Engineer: The target is a bacterial antibiotic biosynthesis monooxygenase: MIARVWRGWTAPDDADRYERLLRTEILPDIAAQSGEGFRGAAVYRRPDGDDVAFMTVLRFASMDAVRRFVGTDPQEAHVPPAARALLRRFEDEAAHYDVVVDNREQ

The starting minibinder is: SNLSAEELAEEFERVLDRMRSLLESADDSNPEIVDDFNFIYEILLDAFAELKEQYASGKISQEQLRSYLRELIEMGQRAMRRFIRRMQ

Predicted starting complex, target first:
Amino acid sequence: MIARVWRGWTAPDDADRYERLLRTEILPDIAAQSGEGFRGAAVYRRPDGDDVAFMTVLRFASMDAVRRFVGTDPQEAHVPPAARALLRRFEDEAAHYDVVVDNREQ
Amino acid sequence: SNLSAEELAEEFERVLDRMRSLLESADDSNPEIVDDFNFIYEILLDAFAELKEQYASGKISQEQLRSYLRELIEMGQRAMRRFIRRMQ
Repeated sequence: MIARVWRGWTAPDDADRYERLLRTEILPDIAAQSGEGFRGAAVYRRPDGDDVAFMTVLRFASMDAVRRFVGTDPQEAHVPPAARALLRRFEDEAAHYDVVVDNREQ
Repeated sequence: SNLSAEELAEEFERVLDRMRSLLESADDSNPEIVDDFNFIYEILLDAFAELKEQYASGKISQEQLRSYLRELIEMGQRAMRRFIRRMQ
């Protein structure tokens, strides 16, 4: 199990729009396109200075599933144009973690 | 596709026109579904305007513009398919 972690920042006035875009389009599109290798997502937000920080955590069965999602370089961030329109800045790369403990609902 | 940036922009405009047509003909039986679809339509309009400005100002290349337009087209098409399915 792999967690793919990526962060972006919005202006405060755009934070709710970006969260809605994640919930209604981006995450459903990822789920539909990624197939059996995708295991779900969690999105976290917090105030961060003059911005609102978002952390998107995508779970995949394996690094092979991550490579199928991204295409070529698994570390490269793929930022849809709709999201780029709402983000002030974002990380150029995504980080990958082995999920070693997961005590969420069994 | 080997479509030019101009041809892709025209295709996306047709996608946006279809989305607007679906919104205009939607009944009020599922207002949350209609509101979610209208939200995505508005986001896509804003993204298209921003993308055109970025290209005109030289912030993105023609190859980037073509790639981003294909993504917008696909997002609009997926949103329409979900909307039609959910309204049934």

Analyst: All structures and binding outcomes here are computational estimates, and none has been measured.

Engineer: What does Y68F, in the binder's third helix, do?

Analyst: Predicted affinity rises. Both rings rest against the target's P81 and R84, so the contacts don't explain the gain, though a spot beside proline may suit a ring without a polar hydroxyl. This mutant becomes the working design.

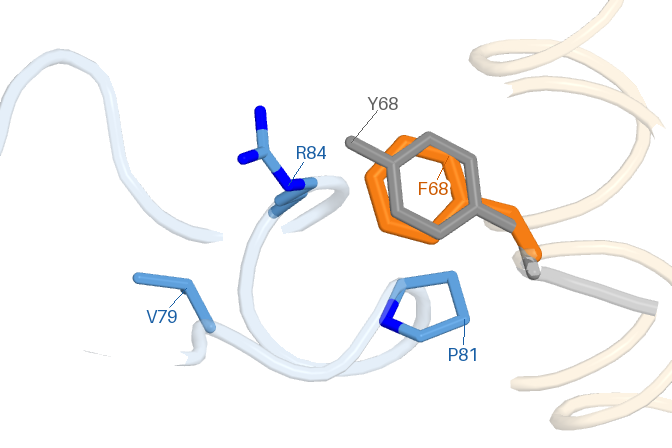
Y68F beside target V79, P81 and R84, with the old side chain gray, the new one orange and target residues blue. The close-ups each come from a single predicted structure, whose polar contacts are dashed; the text goes by what most predictions agree on, which may be fewer bonds.

Engineer: What about adding I40K, E71H and R78E?

Analyst: Predicted affinity is lower, so they are dropped. Binder K40 gains a salt bridge to target E25, but position 71 loses its hydrogen bond to target H78, and binder positions 78 and 82 lose their bridges to target D29 and E25. Reversing a charge near acidic residues may hurt, though no mutation is isolated.

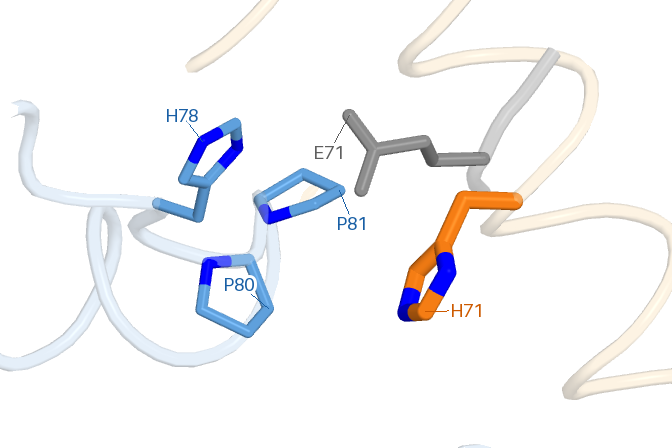
E71H with target H78, P80 and P81.

Engineer: And E50N, in the second helix?

Analyst: This mutant is predicted to bind more tightly, and N50 is carried forward. Either side chain lies against target A85. Perhaps a neutral amide is easier than a charge to shield from water beside that nonpolar residue.

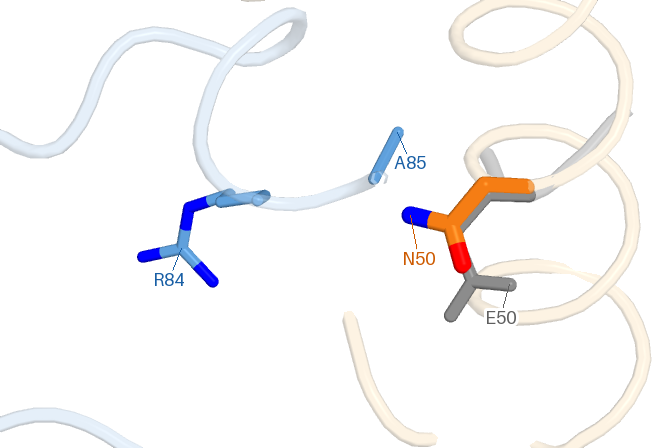
E50N near target R84 and A85.

Engineer: Does I33A change anything?

Analyst: Predicted affinity stays about the same. Neither residue at this second-helix position keeps in contact with the target, which probably explains it. The working design retains I33.

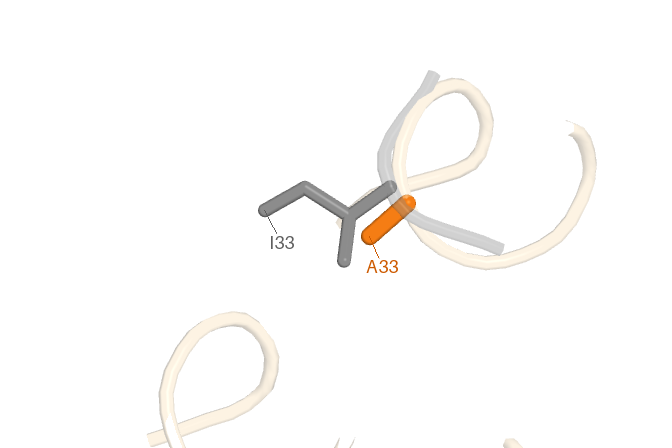
I33A, with no target residue close enough to draw.

Engineer: How does I43M fare, further along that helix?

Analyst: Predicted affinity falls, so I43 stays. Isoleucine sits against target A82, whereas methionine reaches target L21 and L86 and leaves A82 to binder A47. A compact, branched side chain may fit this hydrophobic patch better than a long, flexible one.

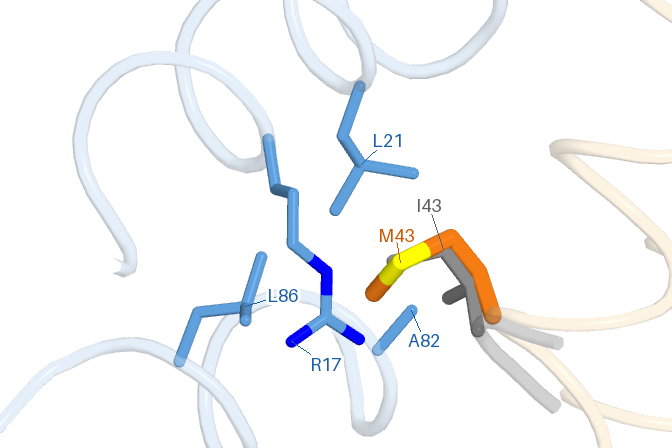
I43M among target R17, L21, A82 and L86.

Engineer: What happens with D35A, also in the second helix?

Analyst: Predicted affinity is essentially unchanged, and D35 remains. Its salt bridge to target R20 gives way to a glancing contact, which suggests that this bridge contributes little.

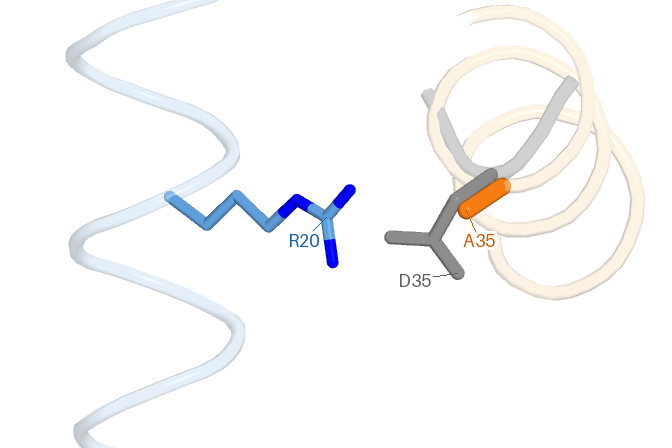
D35A beside target R20.

Engineer: Suppose I43D, E71N and R82K come together.

Analyst: Predicted affinity falls sharply, and none is kept. In the working design, these positions meet target A82, H78 and P81, and E25, respectively. The mutant cannot be placed reliably, so its contacts are unknown. A charge in the hydrophobic patch at position 43 is one possible cause.

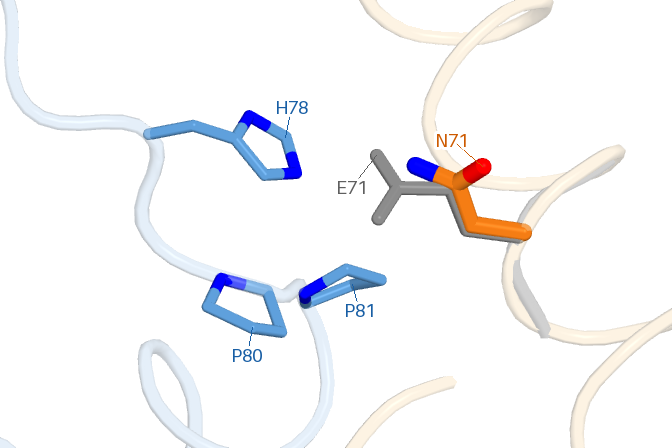
E71N with target H78, P80 and P81, the mutant laid onto the earlier design's pose.

Engineer: What of I40P, F68V and L72M?

Analyst: That mutant is predicted to bind far more weakly and is set aside. Binder P40 only grazes target E25, V68 keeps target P81 but loses R84, and M72 meets P81 as leucine does. Binder N50 also leaves target A85. Proline may distort the second helix, but its effect can't be separated from the others.

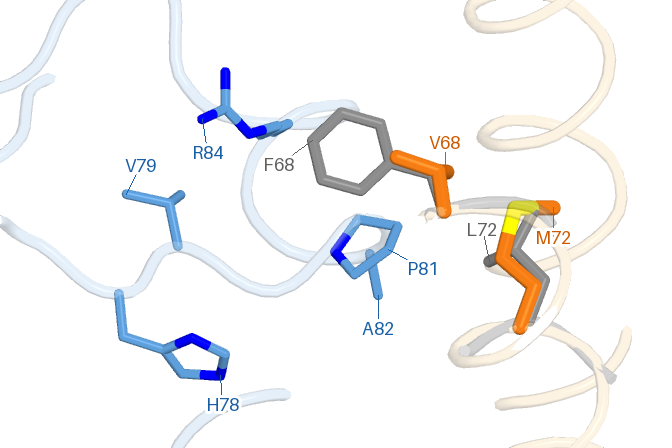
F68V and L72M with target H78, V79, P81, A82 and R84.

Engineer: And F68L alone?

Analyst: Predicted affinity is much lower, so F68 stays. Leucine still touches target P81 but no longer reaches R84. Hydrophobicity alone seems insufficient here, and the broad aromatic ring probably helps by spanning both residues.

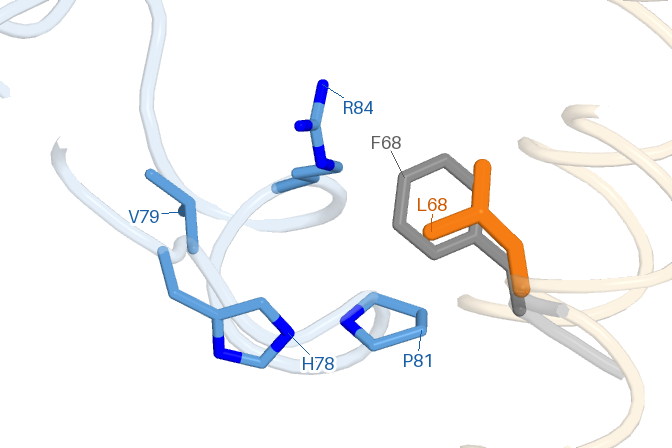
F68L with target H78, V79, P81 and R84.

Engineer: How about A47Y, L72D and M75G?

Analyst: Predicted affinity decreases greatly, and the working design stands. Where A47 only skims the target, Y47 presses on its P81 and A85 and hydrogen-bonds to R84. Binder D72 adds a salt bridge to R84, but G75 gives up methionine's contacts with target E25 and A82. The binder shifts, making other contacts while its D46, N50 and F68 lose target R17, A85 and P81, respectively. The new interactions apparently don't repay the disturbed fit.

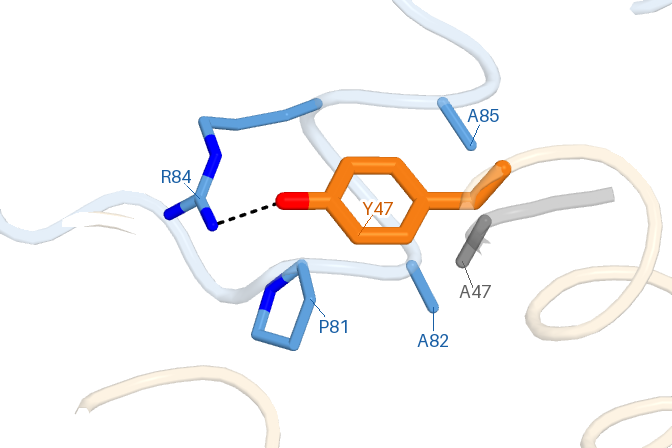
A47Y with target P81, A82, R84 and A85.

Engineer: What do F39Y, E71D and R78V give?

Analyst: A large fall in predicted affinity, so they are discarded. Binder F39 normally lies across target R17, R20 and L21, E71 hydrogen-bonds to target H78, and R78 pairs with target D29. An added hydroxyl, a shorter acid or a lost charge could each matter, but no dependable binding arrangement emerges to show which.

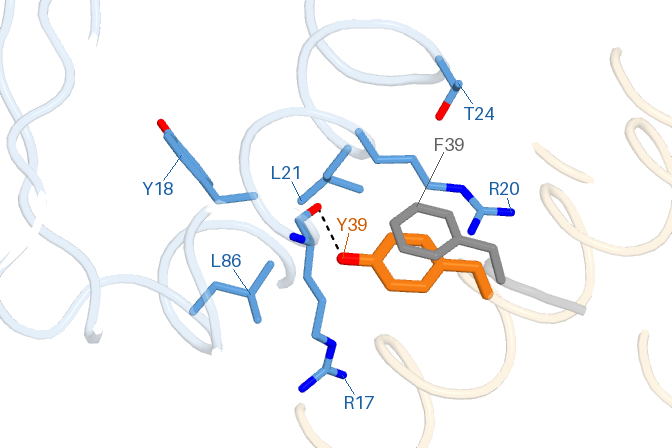
F39Y among target R17, Y18, R20, L21, T24 and L86.

Engineer: What is the effect of I43Y?

Analyst: Predicted affinity is far lower, and I43 is retained. Tyrosine extends beyond target A82 to R17, L21 and L86, and hydrogen-bonds to A82's backbone. Elsewhere, binder D35 and D36 rearrange their contacts, N50 loses target A85 and F68 loses target R84. The bulky ring may wedge the surfaces apart despite its own added contacts.

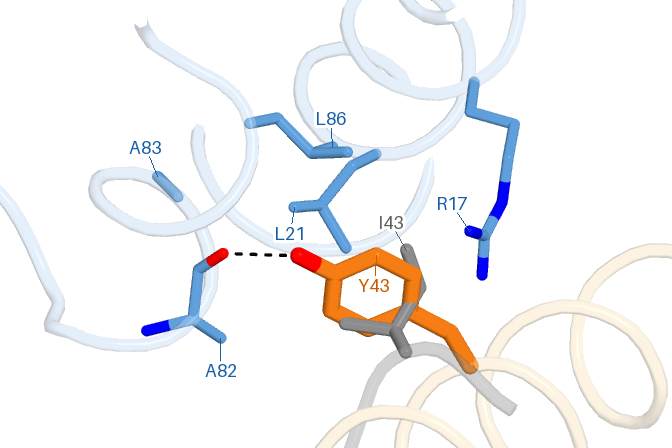
I43Y among target R17, L21, A82, A83 and L86.

Engineer: And I43M with N50H and F68A?

Analyst: Predicted affinity decreases, so these aren't adopted. Binder M43 trades target A82 for R17 and L21, H50 still meets target A85, and A68 loses target R84. The decrease is smaller than with F68L alone. New contacts from binder R78 and R82 to target D29 might compensate, but that is uncertain.

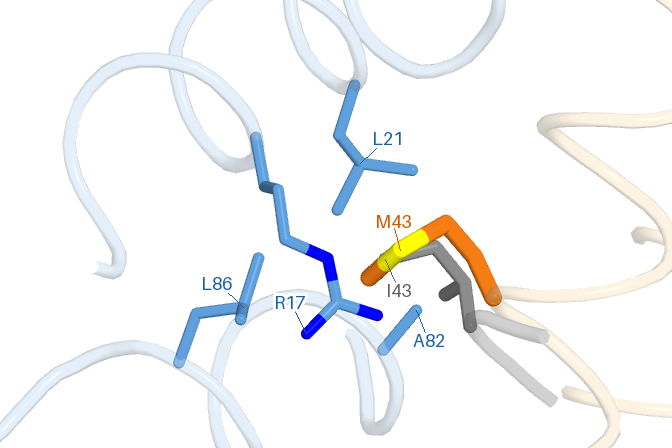
I43M with target R17, L21, A82 and L86.

Engineer: How do F12L, I40K and D46Q fare together?

Analyst: Predicted affinity increases, and all three enter the working design. Where isoleucine simply touches target E25, K40 adds a salt bridge to it and a hydrogen bond to target T24's backbone. Binder Q46 replaces a salt bridge to target R17 with hydrogen bonds to R17 and A85's backbone. These gains may outweigh binder M75 losing target A82 and binder R82 losing its bridge to E25. Position 12, in the first helix, has no lasting target contact either way. No single mutation can take the credit, and I40K also appears in a mutant with lower predicted affinity.

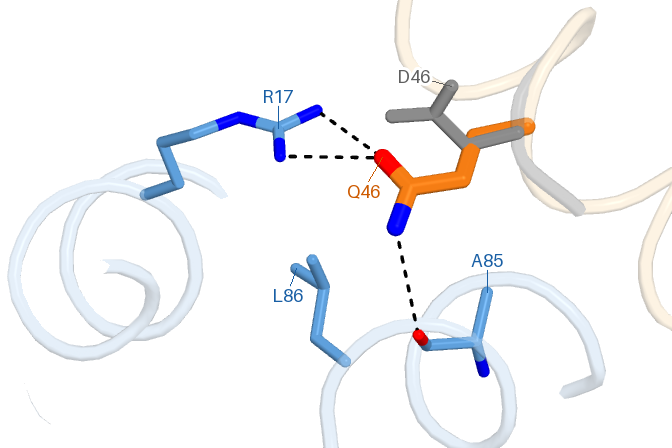
D46Q with target R17, A85 and L86.

Engineer: What about A47Y, F68V and E71L?

Analyst: Predicted affinity falls steeply, so none carries forward. The mutations add bulk where A47 skims the target, remove the ring against target P81 and R84, and remove the group that hydrogen-bonds to target H78. Any could contribute, and the mutant's placement is too uncertain to say more.

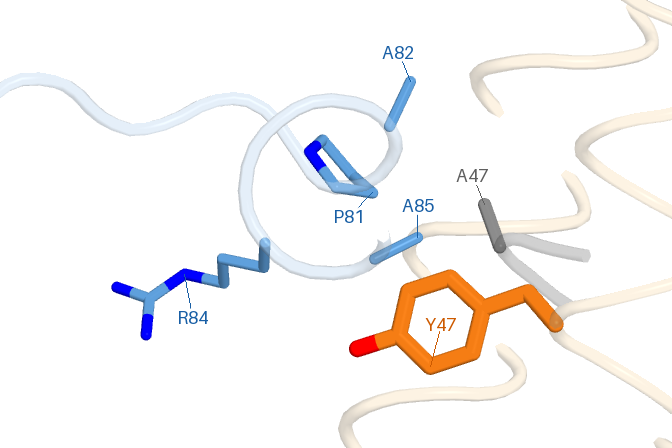
A47Y near target P81, A82, R84 and A85.

Engineer: And A47F by itself?

Analyst: It is predicted to bind much more weakly, and A47 stays. Alanine just brushes target P81, A82 and A85, while the mutant has no trustworthy bound arrangement. The likely reading is that this gap can't take a ring without displacing the binder.

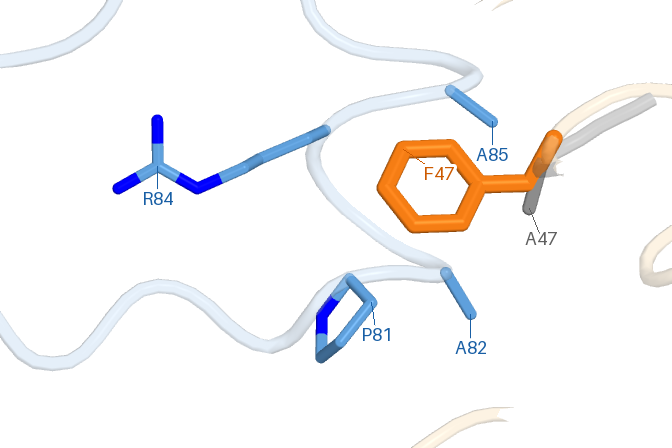
A47F near target P81, A82, R84 and A85.

Engineer: Which design ranks highest overall?

Analyst: The one carrying F12L, I40K, D46Q, E50N and Y68F. Its predicted affinity is much higher than the starting design's, and its interface is modelled with confidence.

Its sequence is: SNLSAEELAEELERVLDRMRSLLESADDSNPEIVDDFNFKYEILLQAFANLKEQYASGKISQEQLRSFLRELIEMGQRAMRRFIRRMQ

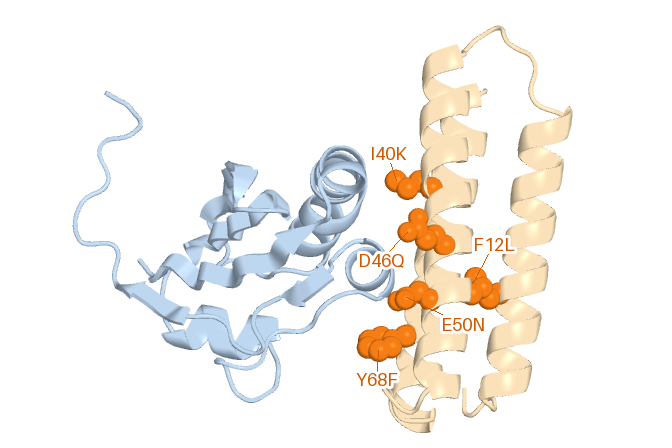
The final complex, with the target pale blue, the binder pale orange and side chains that differ from the start as orange spheres.

Engineer: What does this target want from a binder?

Analyst: The predictions favor a closely fitted hydrophobic center on the binder's second and third helices. F39 lies across target R17, R20 and L21, and the compact I43 meets target A82 and L86. Binder L51, F68 and L72 gather around target P81, with the aromatic F68 also reaching R84. Position 47 does best small, and position 50 favors neutral asparagine over glutamate beside target A85.

Around that center, the favored design places polar partners: K40 and R78 pair with target E25, which M75 also touches, Q46 hydrogen-bonds to target R17 and A85, and E71 to target H78. Mutations at these positions come only in combinations, so their individual worth is less certain. Binder D35 and D36 pair with target R20, though D35 appears dispensable.

The predictions argue against rings at binder positions 43 and 47, methionine at 43 and smaller side chains at 68. More tentatively, they disfavor charges at 43 or 72, proline at 40, and losing the glutamate at 71 or the arginine at 78.